The target was the dinitrogenase iron-molybdenum cofactor biosynthesis domain-containing protein from Candidatus Bathyarchaeota archaeon.

Target sequence: MVVDISLLLDDVDASIQRRLPTGSVYASTLQAILLKKVDHVKHFLSFILREGCGKKMSRIKIAIPTKGDQGLEDYISDVFSRAEKFTVVDVEDGSIIKVKVVDNPAKTYEHGAGPIVVNMLTDMGVTAVGSKMFGVGVSALLEHNGIKMFNLESKTTVKEAVQKIIKSIQSYK

Starting nanobody (VHH) binder, numbered sequentially along the chain: QVQLVESGGGLVQAEGSLRLSCLVSGDIDDPNAMGWYRQAPGKQREFVARINVDGSTNYADSVRGRFTISKDNSKKTLYLQMGSLQPEDTAVYYCRLYSDDDYWGQGTQVTVSS

The predicted pose of the binder on its target:
């Protein structure tokens, strides 16, 4: 029996494959078991070419709701699903390597903002969000899509938020 | 639309110094980290140094203390000041812009003679 390892590796890398046309991650119990077994022997060729041969690089994408476009110096928004913007921060090995501000397509919606925001963040490859609070409905959607939620205090800058989230991920085995 | 052009490579004697430059042309809408990589003949490309969006820096162990990365935003130029050069530093040096598409320069040769 021949197993197509390239297809399994593509499924594992979906959170980092927005650059590869090979699709999306579909979470299932059986697929999760296969991904664990493949993870011990896989190499990320595209990331290897960027960071060197034979080494997997840890990269996460964090979204913070913001009102403006001040990047790392901006403050978190008081609202999540109807925030004016999201400041999306790429982190590699604990270092901030990219900052991008995107408009929130759902900022004016009276209803249904949560699903739209979660779909956007999932499509961007976001795996963590920080906010002052999360509504019950959007929390369930974020959890379903494997996006970790971190609660933040008022008057937190994006930089502070990202640093707190990095510390939380690193301290959690 | 974005292009990276390295310069400042050349032949230098051991213990010498060089300063590499990487000129960024085109429009960059978002803040991104930038870095240097190198590739010696027959070897894989390896990380040398990075300057992050928050201004912090990272270095490979083999160059720490000898190399300094910096940038000048007004000139759109990334620098690598290389000191105490050794023959093992001989490589093609590449500039990288850390974006979703990742941009690389075409490289500049550094040759360190013994």
């Amino acid at each position: 029996m021949v197993v197509d390892i390239s297809l399994l590796l593509d499924d594992v890398d979906a959170s980092i494959q927005r650059r590869l046309p090979t699709g999306s991650v579909y979470a299932s119990t059986l697929q999760a078991i296969l991904l664990k077994k493949v993870d011990h022997v896989k190499h990320f060729l595209s990331f290897i070419l960027r960071e060197g041969c034979g080494k997997k690089m840890s990269r996460i994408k964090i979204a913070i709701p913001t009102k403006g476009d001040q990047g790392l110096e901006d403050y978190i928004s008081d609202v999540f699903s109807r925030a004016e913007k999201f400041t999306v921060v790429d982190v590699e090995d604990g270092s901030i390597i990219k900052v991008k501000v995107v408009d929130n397509p759902a900022k004016t919606y009276e209803h249904g903002a949560g699903p739209i925001v979660v779909n956007m963040l999932t499509d961007m490859g976001v795996t963590a969000v920080g906010s002052k609070m999360f509504g019950v409905g959007v929390s369930a959607l974020l959890e379903h899509n494997g996006i970790k939620m971190f609660n933040l205090e008022s008057k937190t800058t994006v930089k502070e938020a990202v640093q707190k989230i990095i510390k939380s991920i690193q301290s959690y085995k | 639309q974005v292009q990276l052009v390295e310069s400042g490579g050349g032949l230098v004697q051991a213990e010498g110094s060089l300063r590499l430059s990487c000129l960024v042309s085109g429009d960059i809408d978002d803040p991104n980290a930038m870095g240097w990589y190198r590739q010696a003949p027959g070897k894989q490309r390896e990380f040398v140094a990075r300057i992050n969006v928050d201004g912090s820096t990272n270095y490979a162990d083999s160059v720490r203390g000898r190399f300094t990365i910096s940038k000048d935003n007004s000139k759109k130029t990334l620098y690598l000041q290389m000191g105490s050069l050794q023959p093992e530093d001989t490589a093609v040096y590449y500039c990288r812009l850390y974006s979703d598409d990742d941009y690389w320069g075409q490289g500049t040769q550094v040759t360190v003679s013994s």

All structures and binding effects here were predicted by computation, and none was measured in an experiment.

## Round 1: Y98W + D102G

Y98W + D102G, both in CDR3, was predicted to boost binding and became the working design. Binder Trp98 rested against target Ile97, as the tyrosine had, while position 102 had no lasting contact before or after. The pose shifted, and binder Arg50 gained a salt bridge to target Glu92 and packing against Ile97. The larger indole may have covered the hydrophobic isoleucine better, though this round did not separate the swaps.

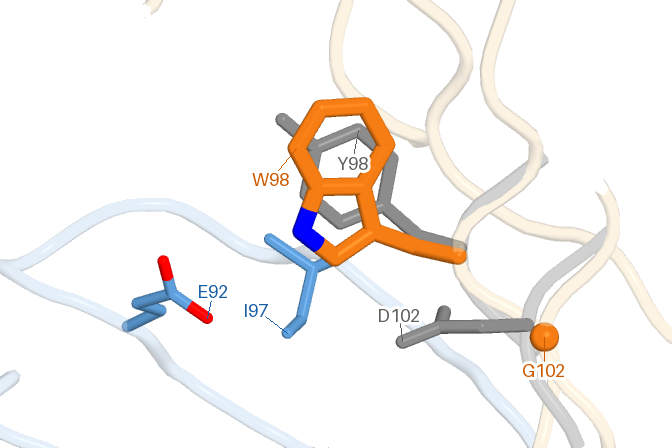
Y98W + D102G near target Glu92 and Ile97, with the old binder overlaid on the new pose, old side chains in gray, new ones in orange and target residues in blue. Here and below, any dashes link polar atoms that lie close in one sampled model; some don't hold up in repeat predictions, and the text doesn't count them.

## Round 2: V53F + W98Y

With V53F + W98Y, the modelled interaction got much weaker. Binder Val53, in CDR2, had made a backbone hydrogen bond to target Ile96 and nestled against the strand from Ile96 to Val99. The variant could not be placed reliably. Phenylalanine may have been too bulky for that fit, but Trp98 was removed at the same time.

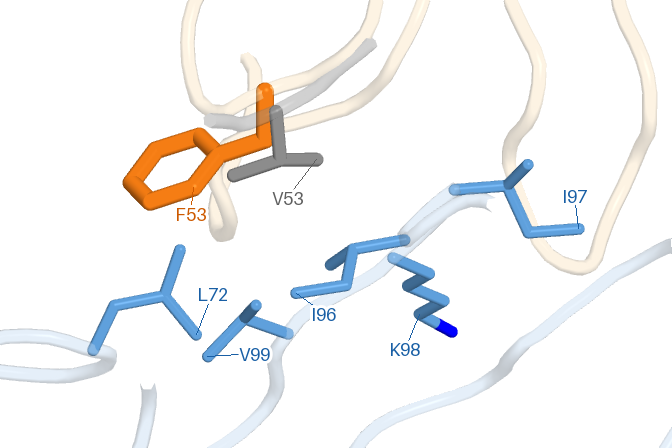
V53F overlaid on the earlier pose, beside target Leu72 and Ile96 to Val99.

## Round 3: N52D

N52D alone was predicted to weaken binding sharply. Binder Asn52, in CDR2, had hydrogen-bonded to target Ser95, and with aspartate no dependable pose emerged. Aspartate is about the same size, so the likely cost was its negative charge or the loss of the amide's hydrogen-bond donor.

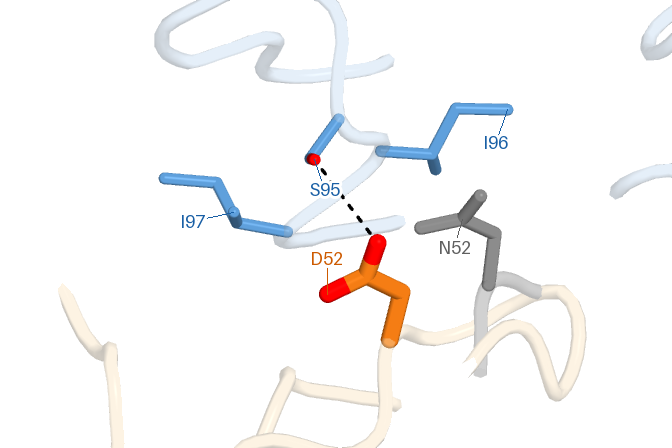
N52D beside target Ser95, Ile96 and Ile97.

## Round 4: D54E + R96F

D54E + R96F was predicted to diminish binding. In CDR2, binder Asp54 had only grazed target Leu72, Ile96 and Lys159, whereas Glu54 lay against Ile96 and hydrogen-bonded to its backbone. In CDR3, Phe96 removed a positive charge near target Arg59 but made no lasting target contact.

As the pose moved, binder Asn52 settled against target Ser95, but binder Arg50, Val53 and Asn58 lost contacts with target Ile97, Lys98 and Ser95, respectively. Those losses may have outweighed the local gains.

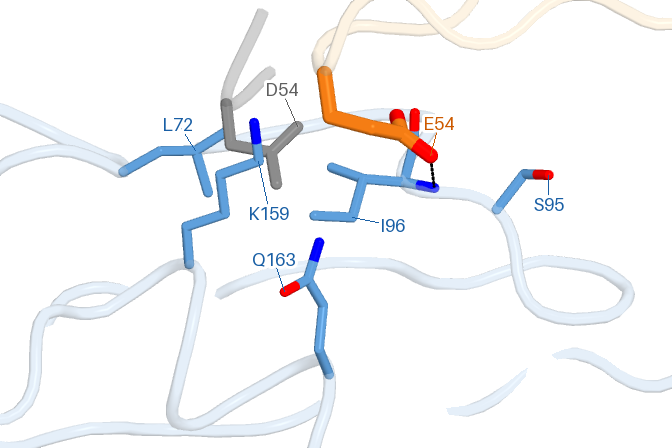
D54E among target Leu72, Ser95, Ile96 and Lys159.

## Round 5: D54G + R96F

After D54G + R96F, the modelled interaction became far weaker. Binder Gly54 merely brushed target Leu72. The pose shifted, binder Arg50 and Trp98 stopped packing against target Ile97, and binder Asn58 lost its hydrogen bond to target Ser95. Round 4 shared R96F, so glycine was the poorer choice at 54 in that background, perhaps because it loosened CDR2.

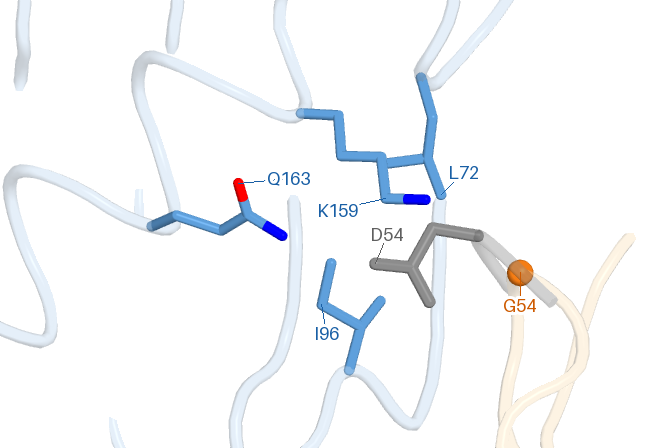
D54G with target Leu72, Ile96, Lys159 and Gln163.

## Round 6: W98S

The single swap W98S was predicted to weaken binding. Where binder Trp98 had leaned on target Ile97, serine hardly reached it, and the pose moved. This isolated the value of tryptophan over serine and suggested that Ile97 favored a broad hydrophobic partner.

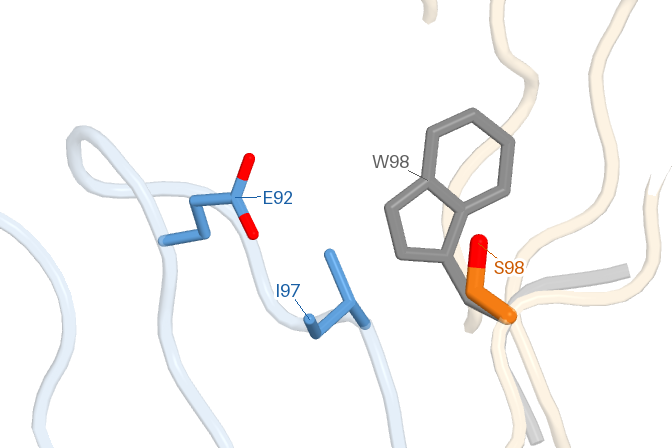
W98S next to target Glu92 and Ile97.

## Round 7: D30A + D54N

D30A + D54N was predicted to diminish binding greatly. In CDR1, binder Ala30 kept the aspartate's packing against target Lys100 and added Lys98. Binder Asn54 retained only a faint contact with target Leu72. These small changes did not explain so large a drop, although removing negative charges near target Lys100 and Lys159 may have contributed.

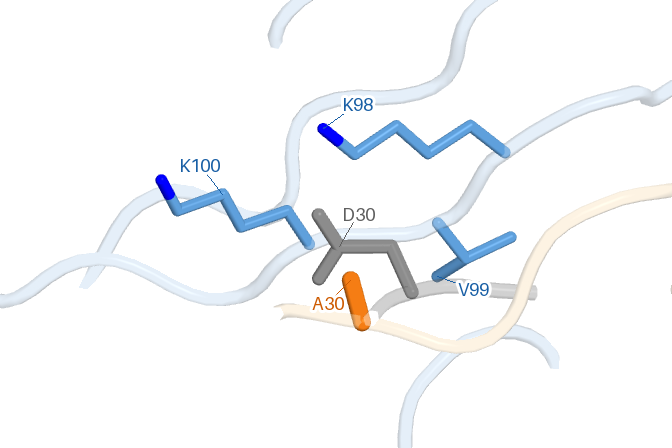
D30A alongside target Lys98, Val99 and Lys100.

## Round 8: N32Q + N52Y

N32Q + N52Y left the modelled interaction much weaker. Binder Asn32, in CDR1, had lightly touched target Ile97 and Lys98, while binder Asn52 had bonded to target Ser95. The variant had no trustworthy pose to compare. Given round 3, replacing Asn52 was a plausible cause, but N32Q could not be cleared.

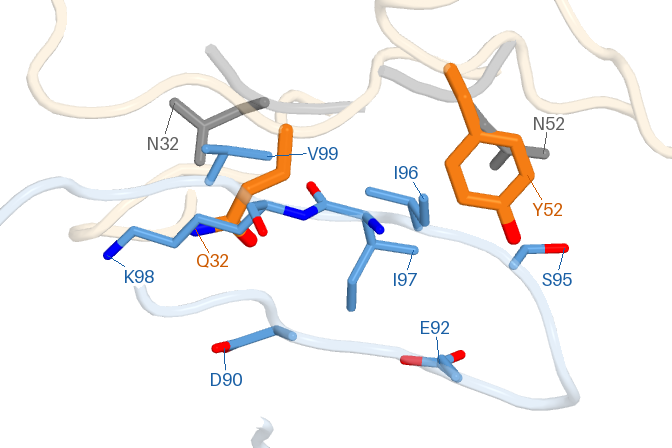
N32Q + N52Y superimposed on the earlier pose, with target Asp90, Glu92 and Ser95 to Val99.

## Round 9: N32Y + W98Y

The pair N32Y + W98Y was predicted to weaken binding. Binder Tyr32 packed against target Lys98, which the asparagine had only skimmed, but binder Tyr98 scarcely met target Ile97. In the shifted pose, binder Arg50 lost the salt bridge and packing it had gained in round 1. The result fitted a preference for tryptophan at 98, without excluding a cost from Tyr32.

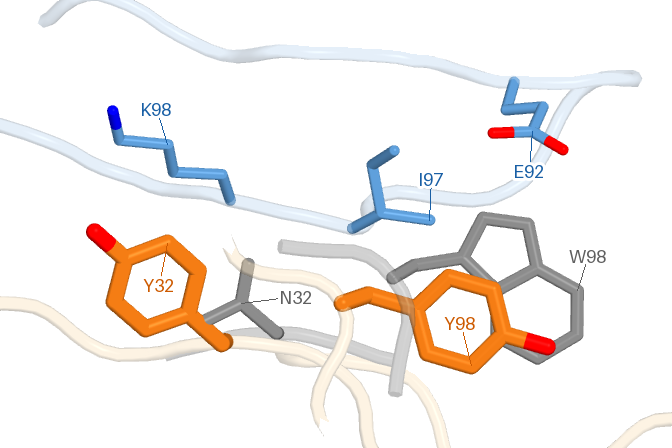
N32Y + W98Y near target Glu92, Ile97 and Lys98.

## Round 10: P31R

P31R was predicted to strengthen binding and joined Y98W + D102G in the working design. Binder Arg31, in CDR1, preserved the proline's backbone hydrogen bond to target Val99. It also packed against that valine and hydrogen-bonded to the backbone of Asp69 in a target loop. Arginine's reach and hydrogen-bond donors probably helped, even though the pose shifted and binder Asp30 came away from target Lys100.

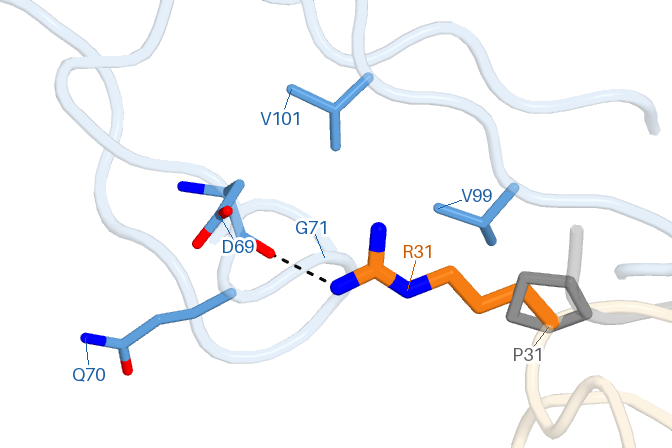
P31R with target Asp69 to Gly71, Val99 and Val101.

## Round 11: V53I + D100S

V53I + D100S made the modelled interaction far weaker than in the new working design. Binder Val53 had fitted against the target strand, and binder Asp100, in CDR3, had formed a salt bridge with target Lys98 despite lying near the like-charged Asp90. No reliable pose remained. Crowding by isoleucine, loss of the salt bridge, or both could have been responsible.

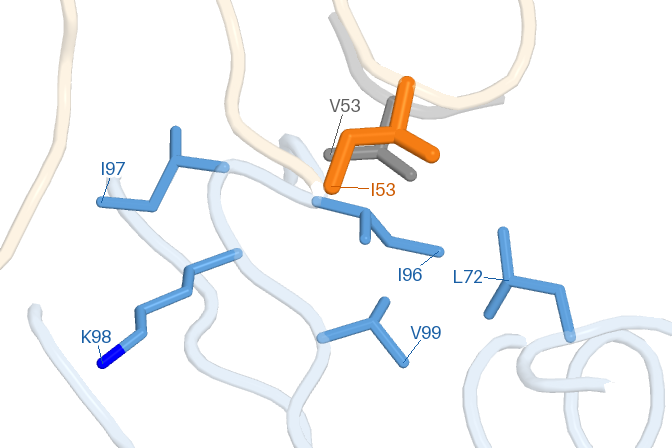
V53I placed on the earlier pose, with target Leu72 and Ile96 to Val99.

## Round 12: N52Q + D100L

N52Q + D100L was predicted to diminish binding severely. Binder Asn52 by now only skirted target Ser95, Ile96 and Ile97. Glutamine kept its amide on a longer side chain, while leucine at 100 removed the charge that had paired with target Lys98. The complex could not be modelled with confidence, and neither swap could be singled out.

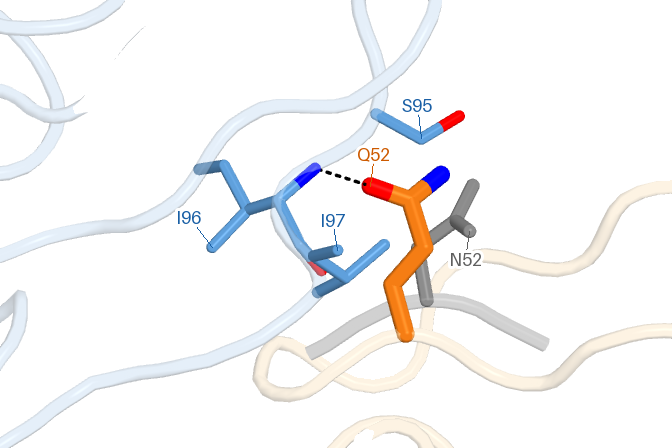
N52Q near target Ser95, Ile96 and Ile97.

## Round 13: N52W

With N52W alone, the modelled interaction again got much weaker. Binder Asn52's light contacts with target Ser95 to Ile97 gave way to an uncertain pose. Both the small aspartate and the large tryptophan had now fared badly on their own, suggesting that asparagine's particular size and polarity mattered, possibly for shaping CDR2.

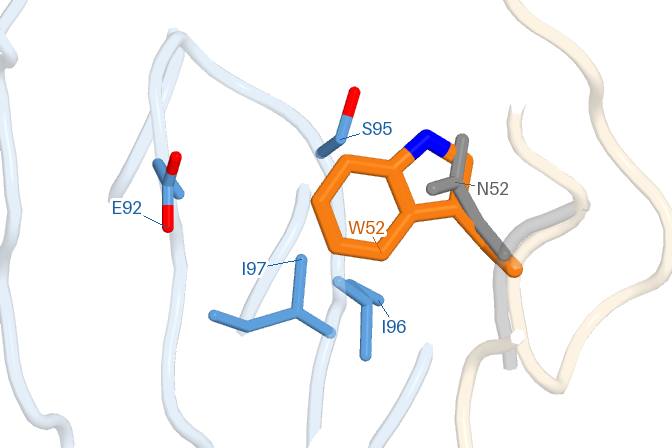
N52W overlaid on the earlier pose, beside target Glu92 and Ser95 to Ile97.

## Round 14: R31I + V53F

R31I + V53F was predicted to weaken binding by a wide margin. Binder Arg31 had reached target Asp69 and Val99, and binder Val53 had sat along the target strand, but the variant found no convincing placement. Isoleucine lacks arginine's side-chain donors, and phenylalanine may again have crowded the strand, although V53F was never tested alone.

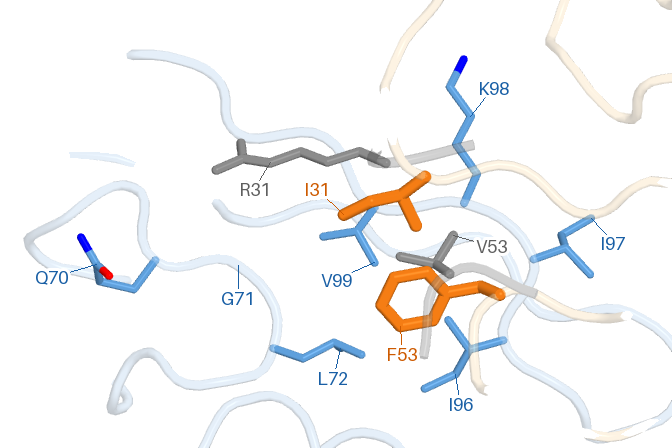
R31I + V53F with target Gln70 to Leu72 and Ile96 to Val99.

## Round 15: D30G + G102D

With D30G + G102D, the modelled interaction got stronger, and both swaps were kept. Neither position had held a lasting target contact in the working design. The restored binder Asp102 now formed a salt bridge with target Arg59, while binder Gly30 grazed target Val99 and Lys100.

The pose shifted, giving binder Asp29 packing and a salt bridge with target Lys100, perhaps helped by glycine's flexibility. Binder Arg31 kept only its backbone bond to target Val99, and binder Arg96 came near the like-charged target Arg59. Asp102 had lacked its salt bridge in the starting design, so any benefit probably depended on the surrounding residues and pose.

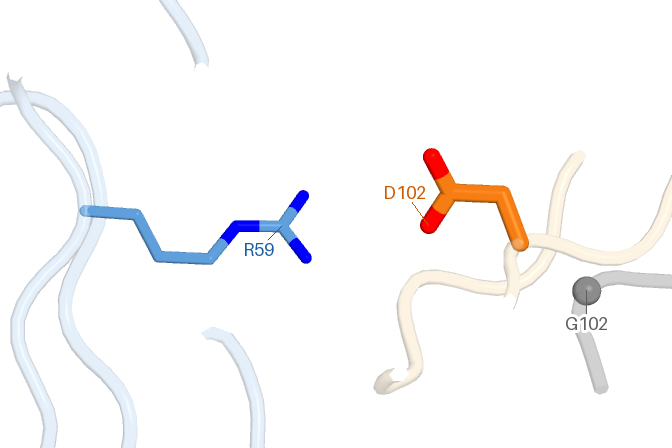
G102D beside target Arg59.

## The best design

The best design overall carried D30G + P31R + Y98W and was predicted to bind far more strongly than the starting nanobody.

Final sequence: QVQLVESGGGLVQAEGSLRLSCLVSGDIDGRNAMGWYRQAPGKQREFVARINVDGSTNYADSVRGRFTISKDNSKKTLYLQMGSLQPEDTAVYYCRLWSDDDYWGQGTQVTVSS

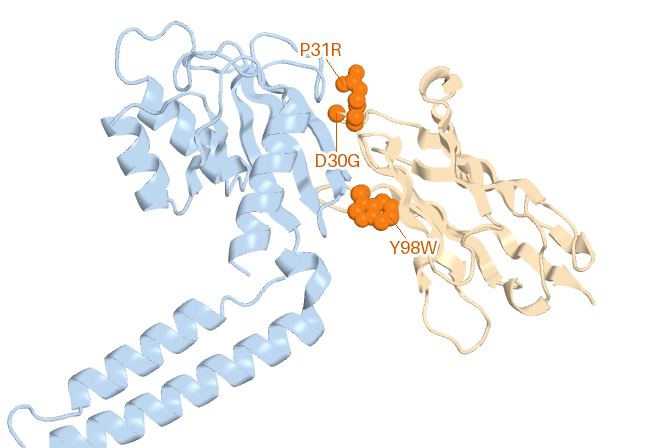
The whole final complex, with the target in pale blue, the binder in pale orange and the side chains changed by D30G + P31R + Y98W as orange spheres.

## What this target wants from a binder

The predictions favored a binder that gripped the target strand through backbone hydrogen bonds, from binder Val53, Ala33 and Arg31 to target Ile96, Ile97 and Val99, respectively. The preferred side chains were a compact valine at 53, asparagine at 52, arginine at 31 and tryptophan at 98, which in the final model covered target Ile97 and hydrogen-bonded to Glu92.

Complementary charges surrounded that core. Binder Asp29 paired with target Lys100, binder Arg50 with target Glu92, binder Asp100 with target Lys61 and Lys98, and binder Asp102 with target Arg59. Glycine at binder position 30 was favored together with Asp102.

The predictions argued most directly against replacing binder Asn52 or shrinking Trp98. Enlarging Val53 and replacing Asp54, Arg96 or Asp100 also looked best avoided, though that evidence came only from paired swaps.